Student: The target is endoribonuclease YbeY: MRIDCVDENGRLQEAAFTKILEAASEVFRQEFDLPAEEEERLEVSLTITDEETIRQINREYRDIDRVTDVLSFPQYESAEAVAEELKSLDEEISVLLGDVVICYKRACEQAMEYGNTEERELTYLFVHSMMHLLGYDHMEEEEKKVMRLHEENVMSAVDLRRE

The starting binder is: MSPILVILGLNRALSANPQRDGMEFTFRPLSERVRRRIRQLAFRFGLEASFEEDEDGNTIVRFRARR

All structures and binding outcomes here are computed predictions, not measurements.

Is the binder better or worse with arginine in place of its Ser2, Ile4 and Phe43, and isoleucine in place of Leu8?

Tutor: On the target, Ser2 hydrogen-bonds to Glu8; Ile4 touches Thr47, Ile57, Asp99 and Val101; Leu8 meets Ile57, Tyr61 and Phe73; and Phe43 rests on Leu89 and Ile93. The variant is predicted to be far worse, with no reliable placement. Lost hydrophobic packing may be responsible, but no single substitution can be blamed. The start remains our reference, the design to beat.

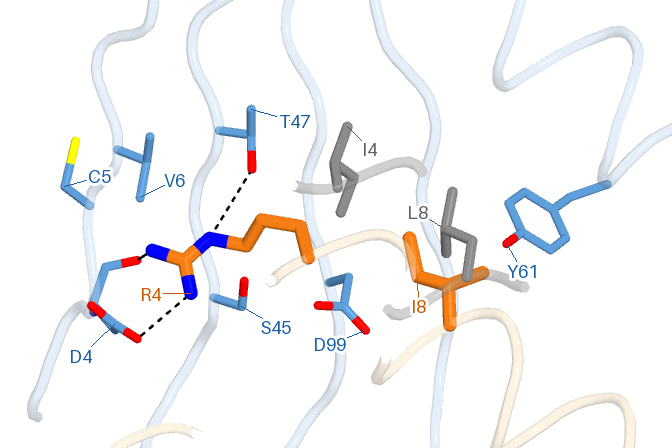
Arginine replaces Ile4 and isoleucine replaces Leu8 (old side chains gray, new orange), with target Thr47, Tyr61 and Asp99 in blue. In every panel, a dashed line is a polar contact in that particular model; the text goes by what most predictions agree on, which may be fewer bonds.

Student: Would I regret ordering methionine in place of Gln40, which hydrogen-bonds to target Glu43?

Tutor: No, predicted binding improves, making this the reference. Met40 lies against target Glu43, Ser94 and Leu96, where a flexible nonpolar chain apparently outweighs the hydrogen bond. Binder Arg36 and Arg44 also gain salt bridges to target Glu43 and Glu85, respectively.

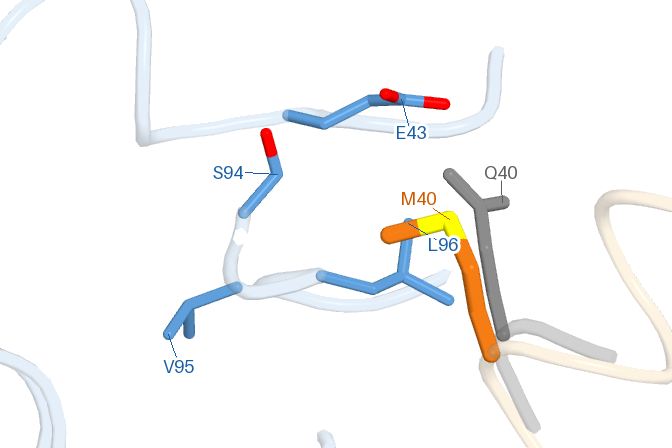
Methionine replaces Gln40 beside target Glu43, Ser94 and Leu96.

Student: Does tryptophan in place of Arg37 match, exceed or fall short of the reference?

Tutor: Arg37 touches target Leu96 and pairs with Asp99. Modelled binding falls far short. Tryptophan contacts target Val6 and hydrogen-bonds to Ser45, which seemingly cannot repay the loss of a positive charge beside an acidic surface.

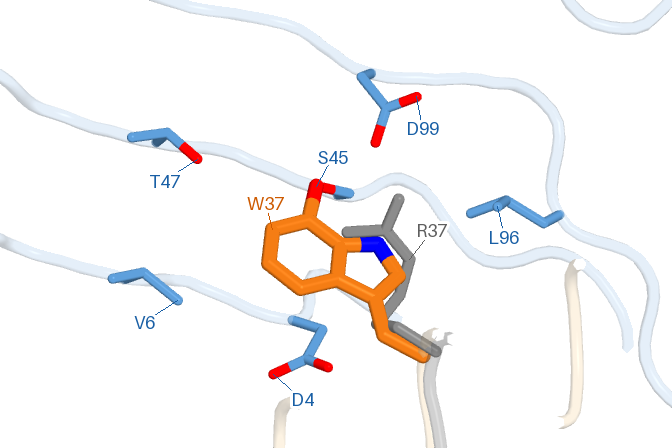
Tryptophan replaces Arg37 near target Val6, Ser45, Leu96 and Asp99.

Student: Is binding impaired by phenylalanine in place of Leu5 together with arginine in place of Phe43?

Tutor: Leu5 touches target Gln56 and Ile57, while Phe43 covers target Leu89 and Ile93. Predicted binding is enhanced, and both substitutions enter the reference. Phe5 keeps leucine's partners and adds target Thr53; Arg43 keeps only Ile93. Binder Ile4 and Leu8 lose some packing. The broader ring at position 5 may supply the gain, though this round doesn't isolate it.

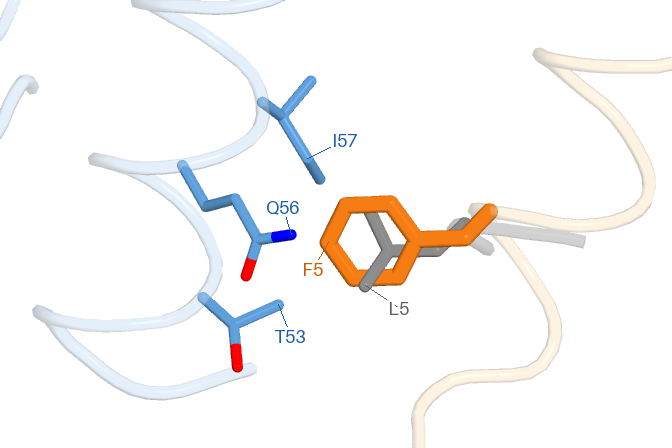
Phenylalanine replaces Leu5 beside target Thr53, Gln56 and Ile57.

Student: Binder Asn11 only grazes target Gln75. Does threonine in its place make a better or worse binder?

Tutor: A worse one, by prediction, so asparagine stays. Threonine grazes the same residue, and the contacts don't explain the drop.

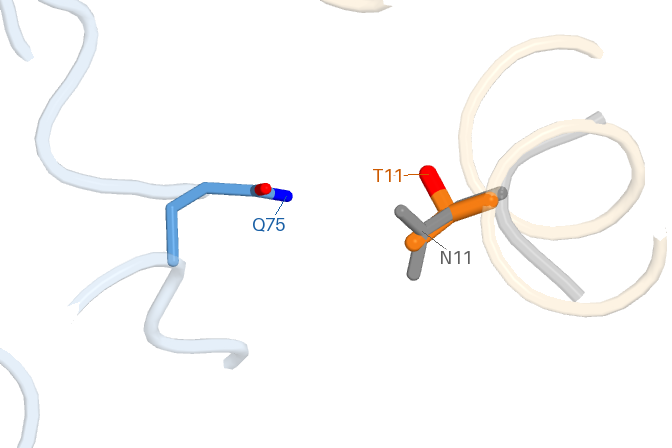
Threonine replaces Asn11 near target Gln75.

Student: Would I regret phenylalanine in place of Ile4 plus isoleucine in place of Phe5?

Tutor: Ile4 now sits on target Asp99 and Val101, and Phe5 on target Thr53, Gln56 and Ile57. You probably would: computed binding is much worse, with no dependable docking arrangement. A ring may crowd position 4, or isoleucine may fit position 5 poorly; the effects can't be separated.

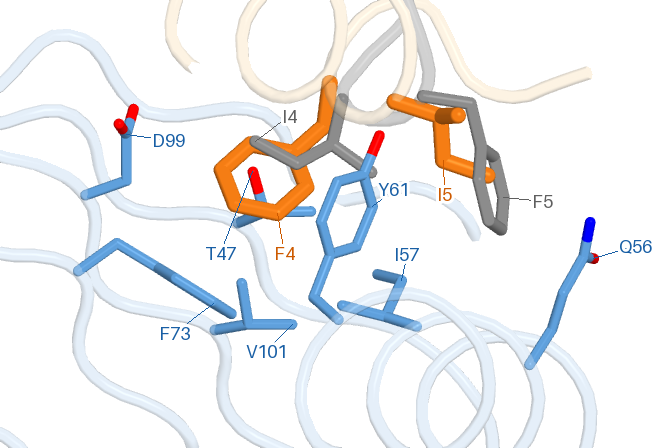
Phenylalanine replaces Ile4 and isoleucine replaces Phe5, with target Gln56, Ile57, Asp99 and Val101.

Student: How does alanine in place of Phe5, on that same patch, compare with the reference?

Tutor: It falls far short in the predictions. Ala5 merely brushes target Tyr61, and its packing against Thr53, Gln56 and Ile57 is gone. A methyl group seems too small to cover this face of the target helix.

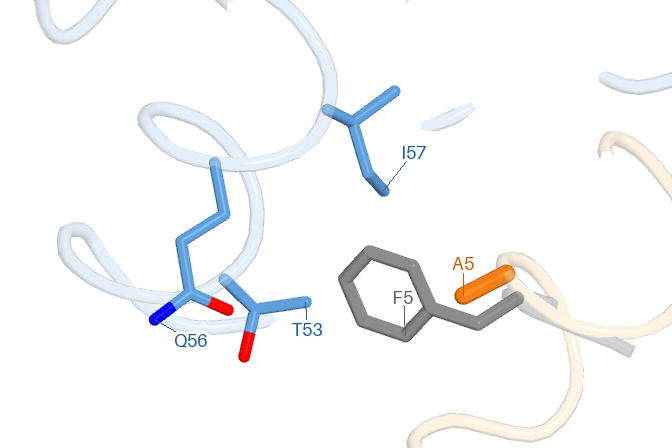
Alanine replaces Phe5 near target Thr53, Gln56 and Ile57.

Student: Is binding impaired by combining lysine in place of Ser2, methionine in place of Ile7, threonine in place of Asn11 and histidine in place of Arg43?

Tutor: Ser2 hydrogen-bonds to target Glu8, Ile7 and Asn11 skim target Asp99 and Gln75 respectively, and Arg43 leans on target Ile93. Modelled binding is enhanced, and all four join the reference.

Lys2 packs and forms a salt bridge with target Glu8, and hydrogen-bonds to Thr53. Met7 skims target Leu96 and Asp99, Thr11 hydrogen-bonds to target Gln75, and His43 keeps the Ile93 contact. Binder Arg37 switches its salt bridge from target Asp99 to Asp4. Lysine's charge pairing is a plausible contributor, but isn't isolated. Notice that Thr11, unfavorable alone, can be part of a favorable combination.

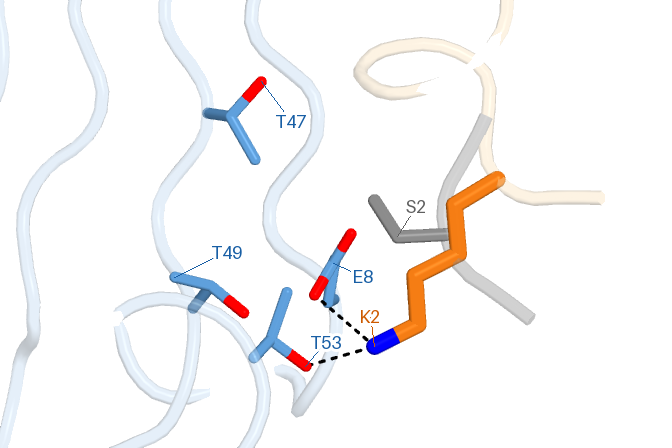
Lysine replaces Ser2 beside target Glu8 and Thr53.

Student: Is the binder better or worse with serine in place of Phe45, which has only glancing contact with target Gln75?

Tutor: It is predicted to be worse. Ser45 has no lasting target contact, binder Arg12 loses its hydrogen bond to the backbone of target Glu60, and binder Arg33 loses packing against target Asp4. Perhaps the ring supports the binder's own fold and so positions other residues.

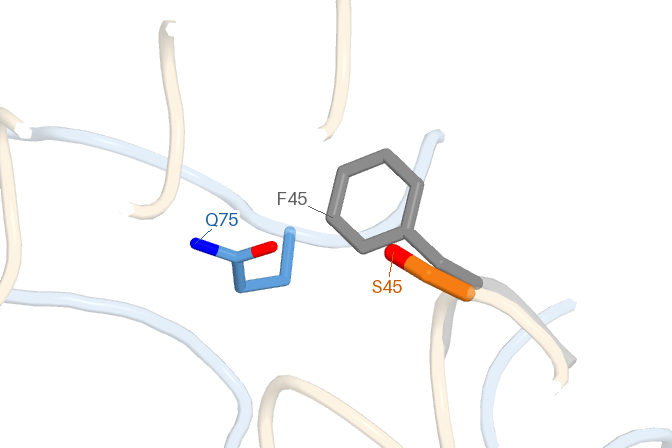
Serine replaces Phe45 near target Gln75.

Student: Would I regret ordering threonine in place of Ile4, tyrosine in place of Leu8, glutamate in place of Leu41 and tyrosine in place of Arg66?

Tutor: Ile4 nestles against target Ile57, Asp99 and Val101, and Leu8 against target Tyr61 and Phe73. Leu41 and Arg66 just reach target Gln75 and Leu89, respectively. Probably so: expected binding is far worse, and the binder's placement is uncertain. Adding polarity at hydrophobic positions could explain it, though the responsible substitution is unknown.

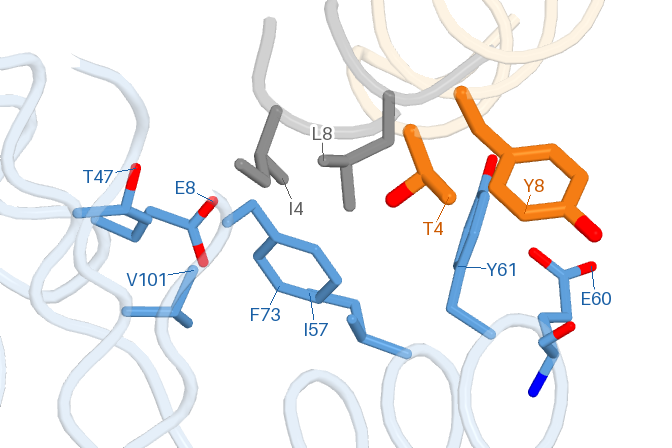
Threonine replaces Ile4 and tyrosine replaces Leu8, overlaid on the earlier design's pose near target Ile57, Tyr61, Phe73 and Val101.

Student: Met40 lies against target Glu43, Ser94 and Leu96. Does isoleucine in its place match, exceed or fall short of the reference?

Tutor: Predicted binding falls short. Ile40 touches target Ser94, Val95 and Leu96 but misses Glu43, and a new hydrogen bond from binder Arg44 to target Gln75 doesn't compensate. Since glutamine also trails methionine, the site seems to favor both reach and nonpolar character.

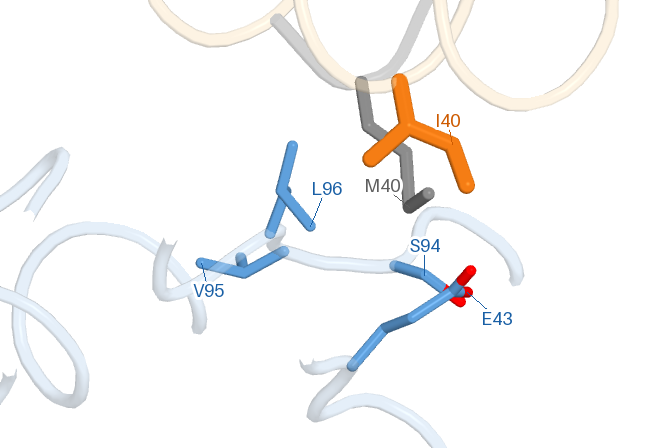
Isoleucine replaces Met40 beside target Glu43, Ser94, Val95 and Leu96.

Student: Is binding impaired by leucine in place of Arg33?

Tutor: Arg33 packs and forms a salt bridge with target Asp4, and hydrogen-bonds to the backbone of Cys5. Yes, computed binding is impaired. Leucine keeps only the packing, while binder Arg37 trades its salt bridge for hydrogen bonds to target Ser45 and the Asp4 backbone. Charge pairing with that aspartate appears to matter.

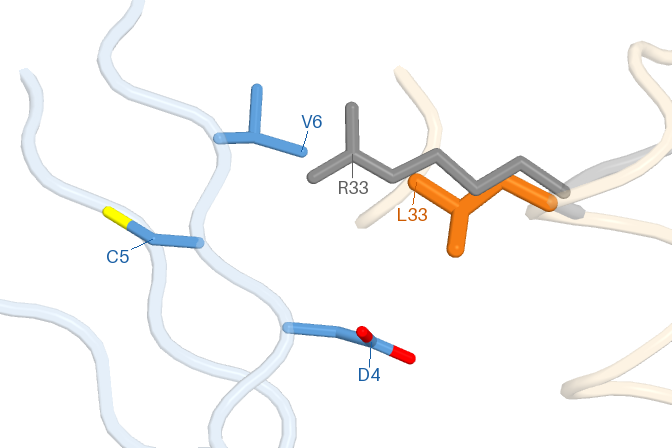
Leucine replaces Arg33 near target Asp4, Cys5 and Val6.

Student: Do we get a better or worse binder with glutamate in place of both Leu8, which rests on target Tyr61 and Phe73, and Arg33, the partner of target Asp4?

Tutor: A far worse one, as modelled. Glu8 still touches both rings, but probably pays for shielding its charge from water. Glu33 puts a negative charge near target Asp4, suggesting repulsion, and binder Gly9 loses its backbone hydrogen bond to target Tyr61. Either substitution could dominate.

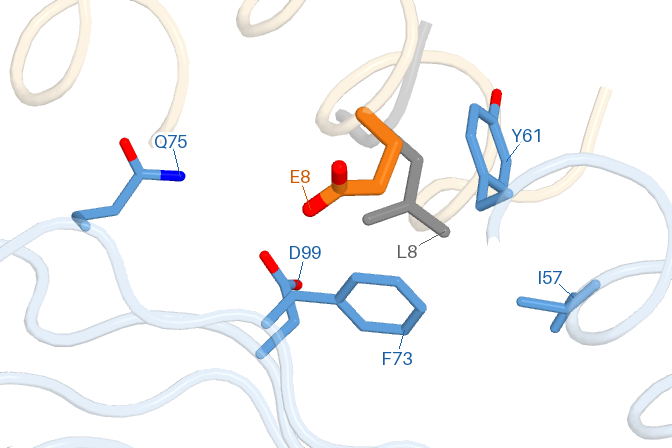
Glutamate replaces Leu8 beside target Tyr61 and Phe73.

Student: Would I regret valine in place of Arg66, the loop residue that brushes target Leu89?

Tutor: Not really; predicted binding is about the same, and the reference stands. Val66 makes no persistent target contact, so the original touch probably contributes little.

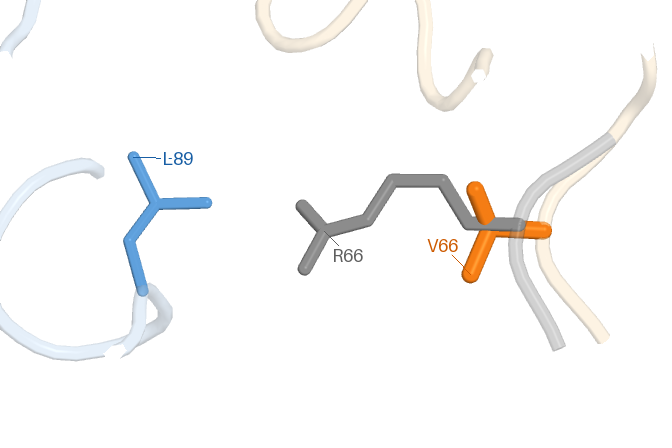
Valine replaces Arg66 near target Leu89.

Student: Does threonine in place of that same Arg66 retain, exceed or fall short of the reference's binding?

Tutor: It is expected to roughly retain it, and arginine stays. Threonine also has no stable target partner, which fits a position peripheral to the interface.

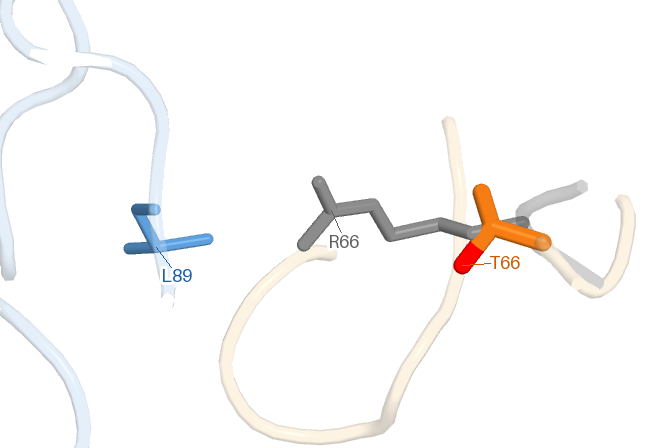
Threonine replaces Arg66 near target Leu89.

Student: Is binding impaired by tyrosine in place of Ile4, which sits against target Ile57, Asp99 and Val101?

Tutor: Yes, severely in the prediction, which offers no trustworthy placement. This round isolates position 4. Tyrosine may be too bulky or polar for the site, and the variants carrying arginine, phenylalanine or threonine there are consistent with a need for a compact hydrophobic fit.

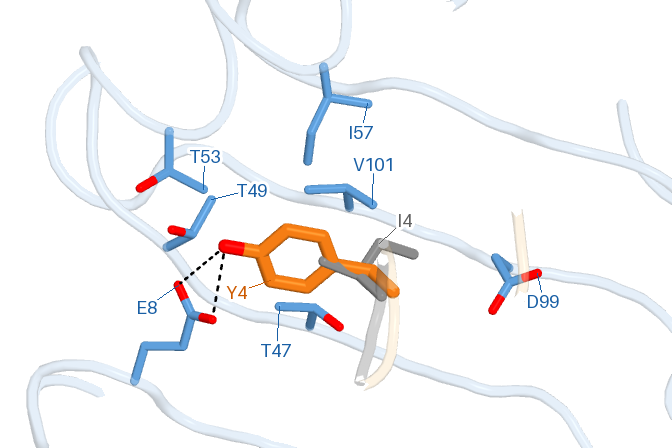
Tyrosine replaces Ile4, with target Thr47, Ile57, Asp99 and Val101.

Student: Which design is best overall?

Tutor: The reference from round eight, with a confidently modelled interface and far better predicted binding than the start. It carries Lys2, Phe5, Met7, Thr11, Met40 and His43: MKPIFVMLGLTRALSANPQRDGMEFTFRPLSERVRRRIRMLAHRFGLEASFEEDEDGNTIVRFRARR

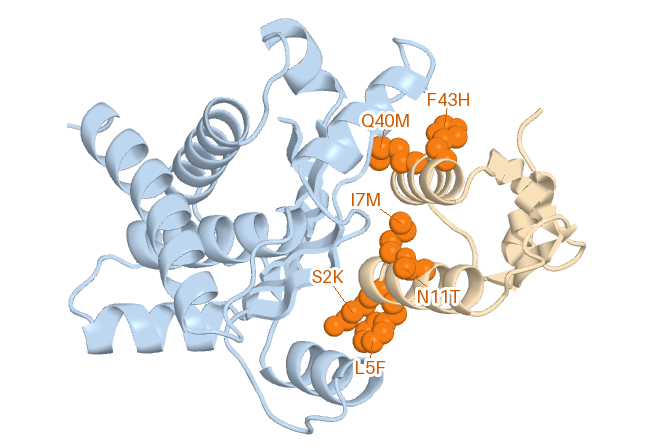
The final complex shows the target in pale blue and the binder in pale orange, with side chains that differ from the start as orange spheres.

Student: What does this target want from a binder?

Tutor: The predictions favor a hydrophobic face on the binder's first helix: compact Ile4 against target Ile57, Asp99 and Val101, broad Phe5 across target Thr53, Gln56 and Ile57, and probably nonpolar Leu8 against target Tyr61 and Phe73. On the second helix, they favor positive Arg33 and Arg37 near target Asp4, and long, flexible Met40 reaching target Glu43, Ser94 and Leu96. Lys2 beside target Glu8 may help, while binder position 66 tolerates change.

They argue against a bulky or polar residue at binder position 4, a tiny one at 5, removing the arginines at 33 or 37, and putting acids at 8 and 33 together. They also favor keeping binder Phe45, even though it scarcely meets the target.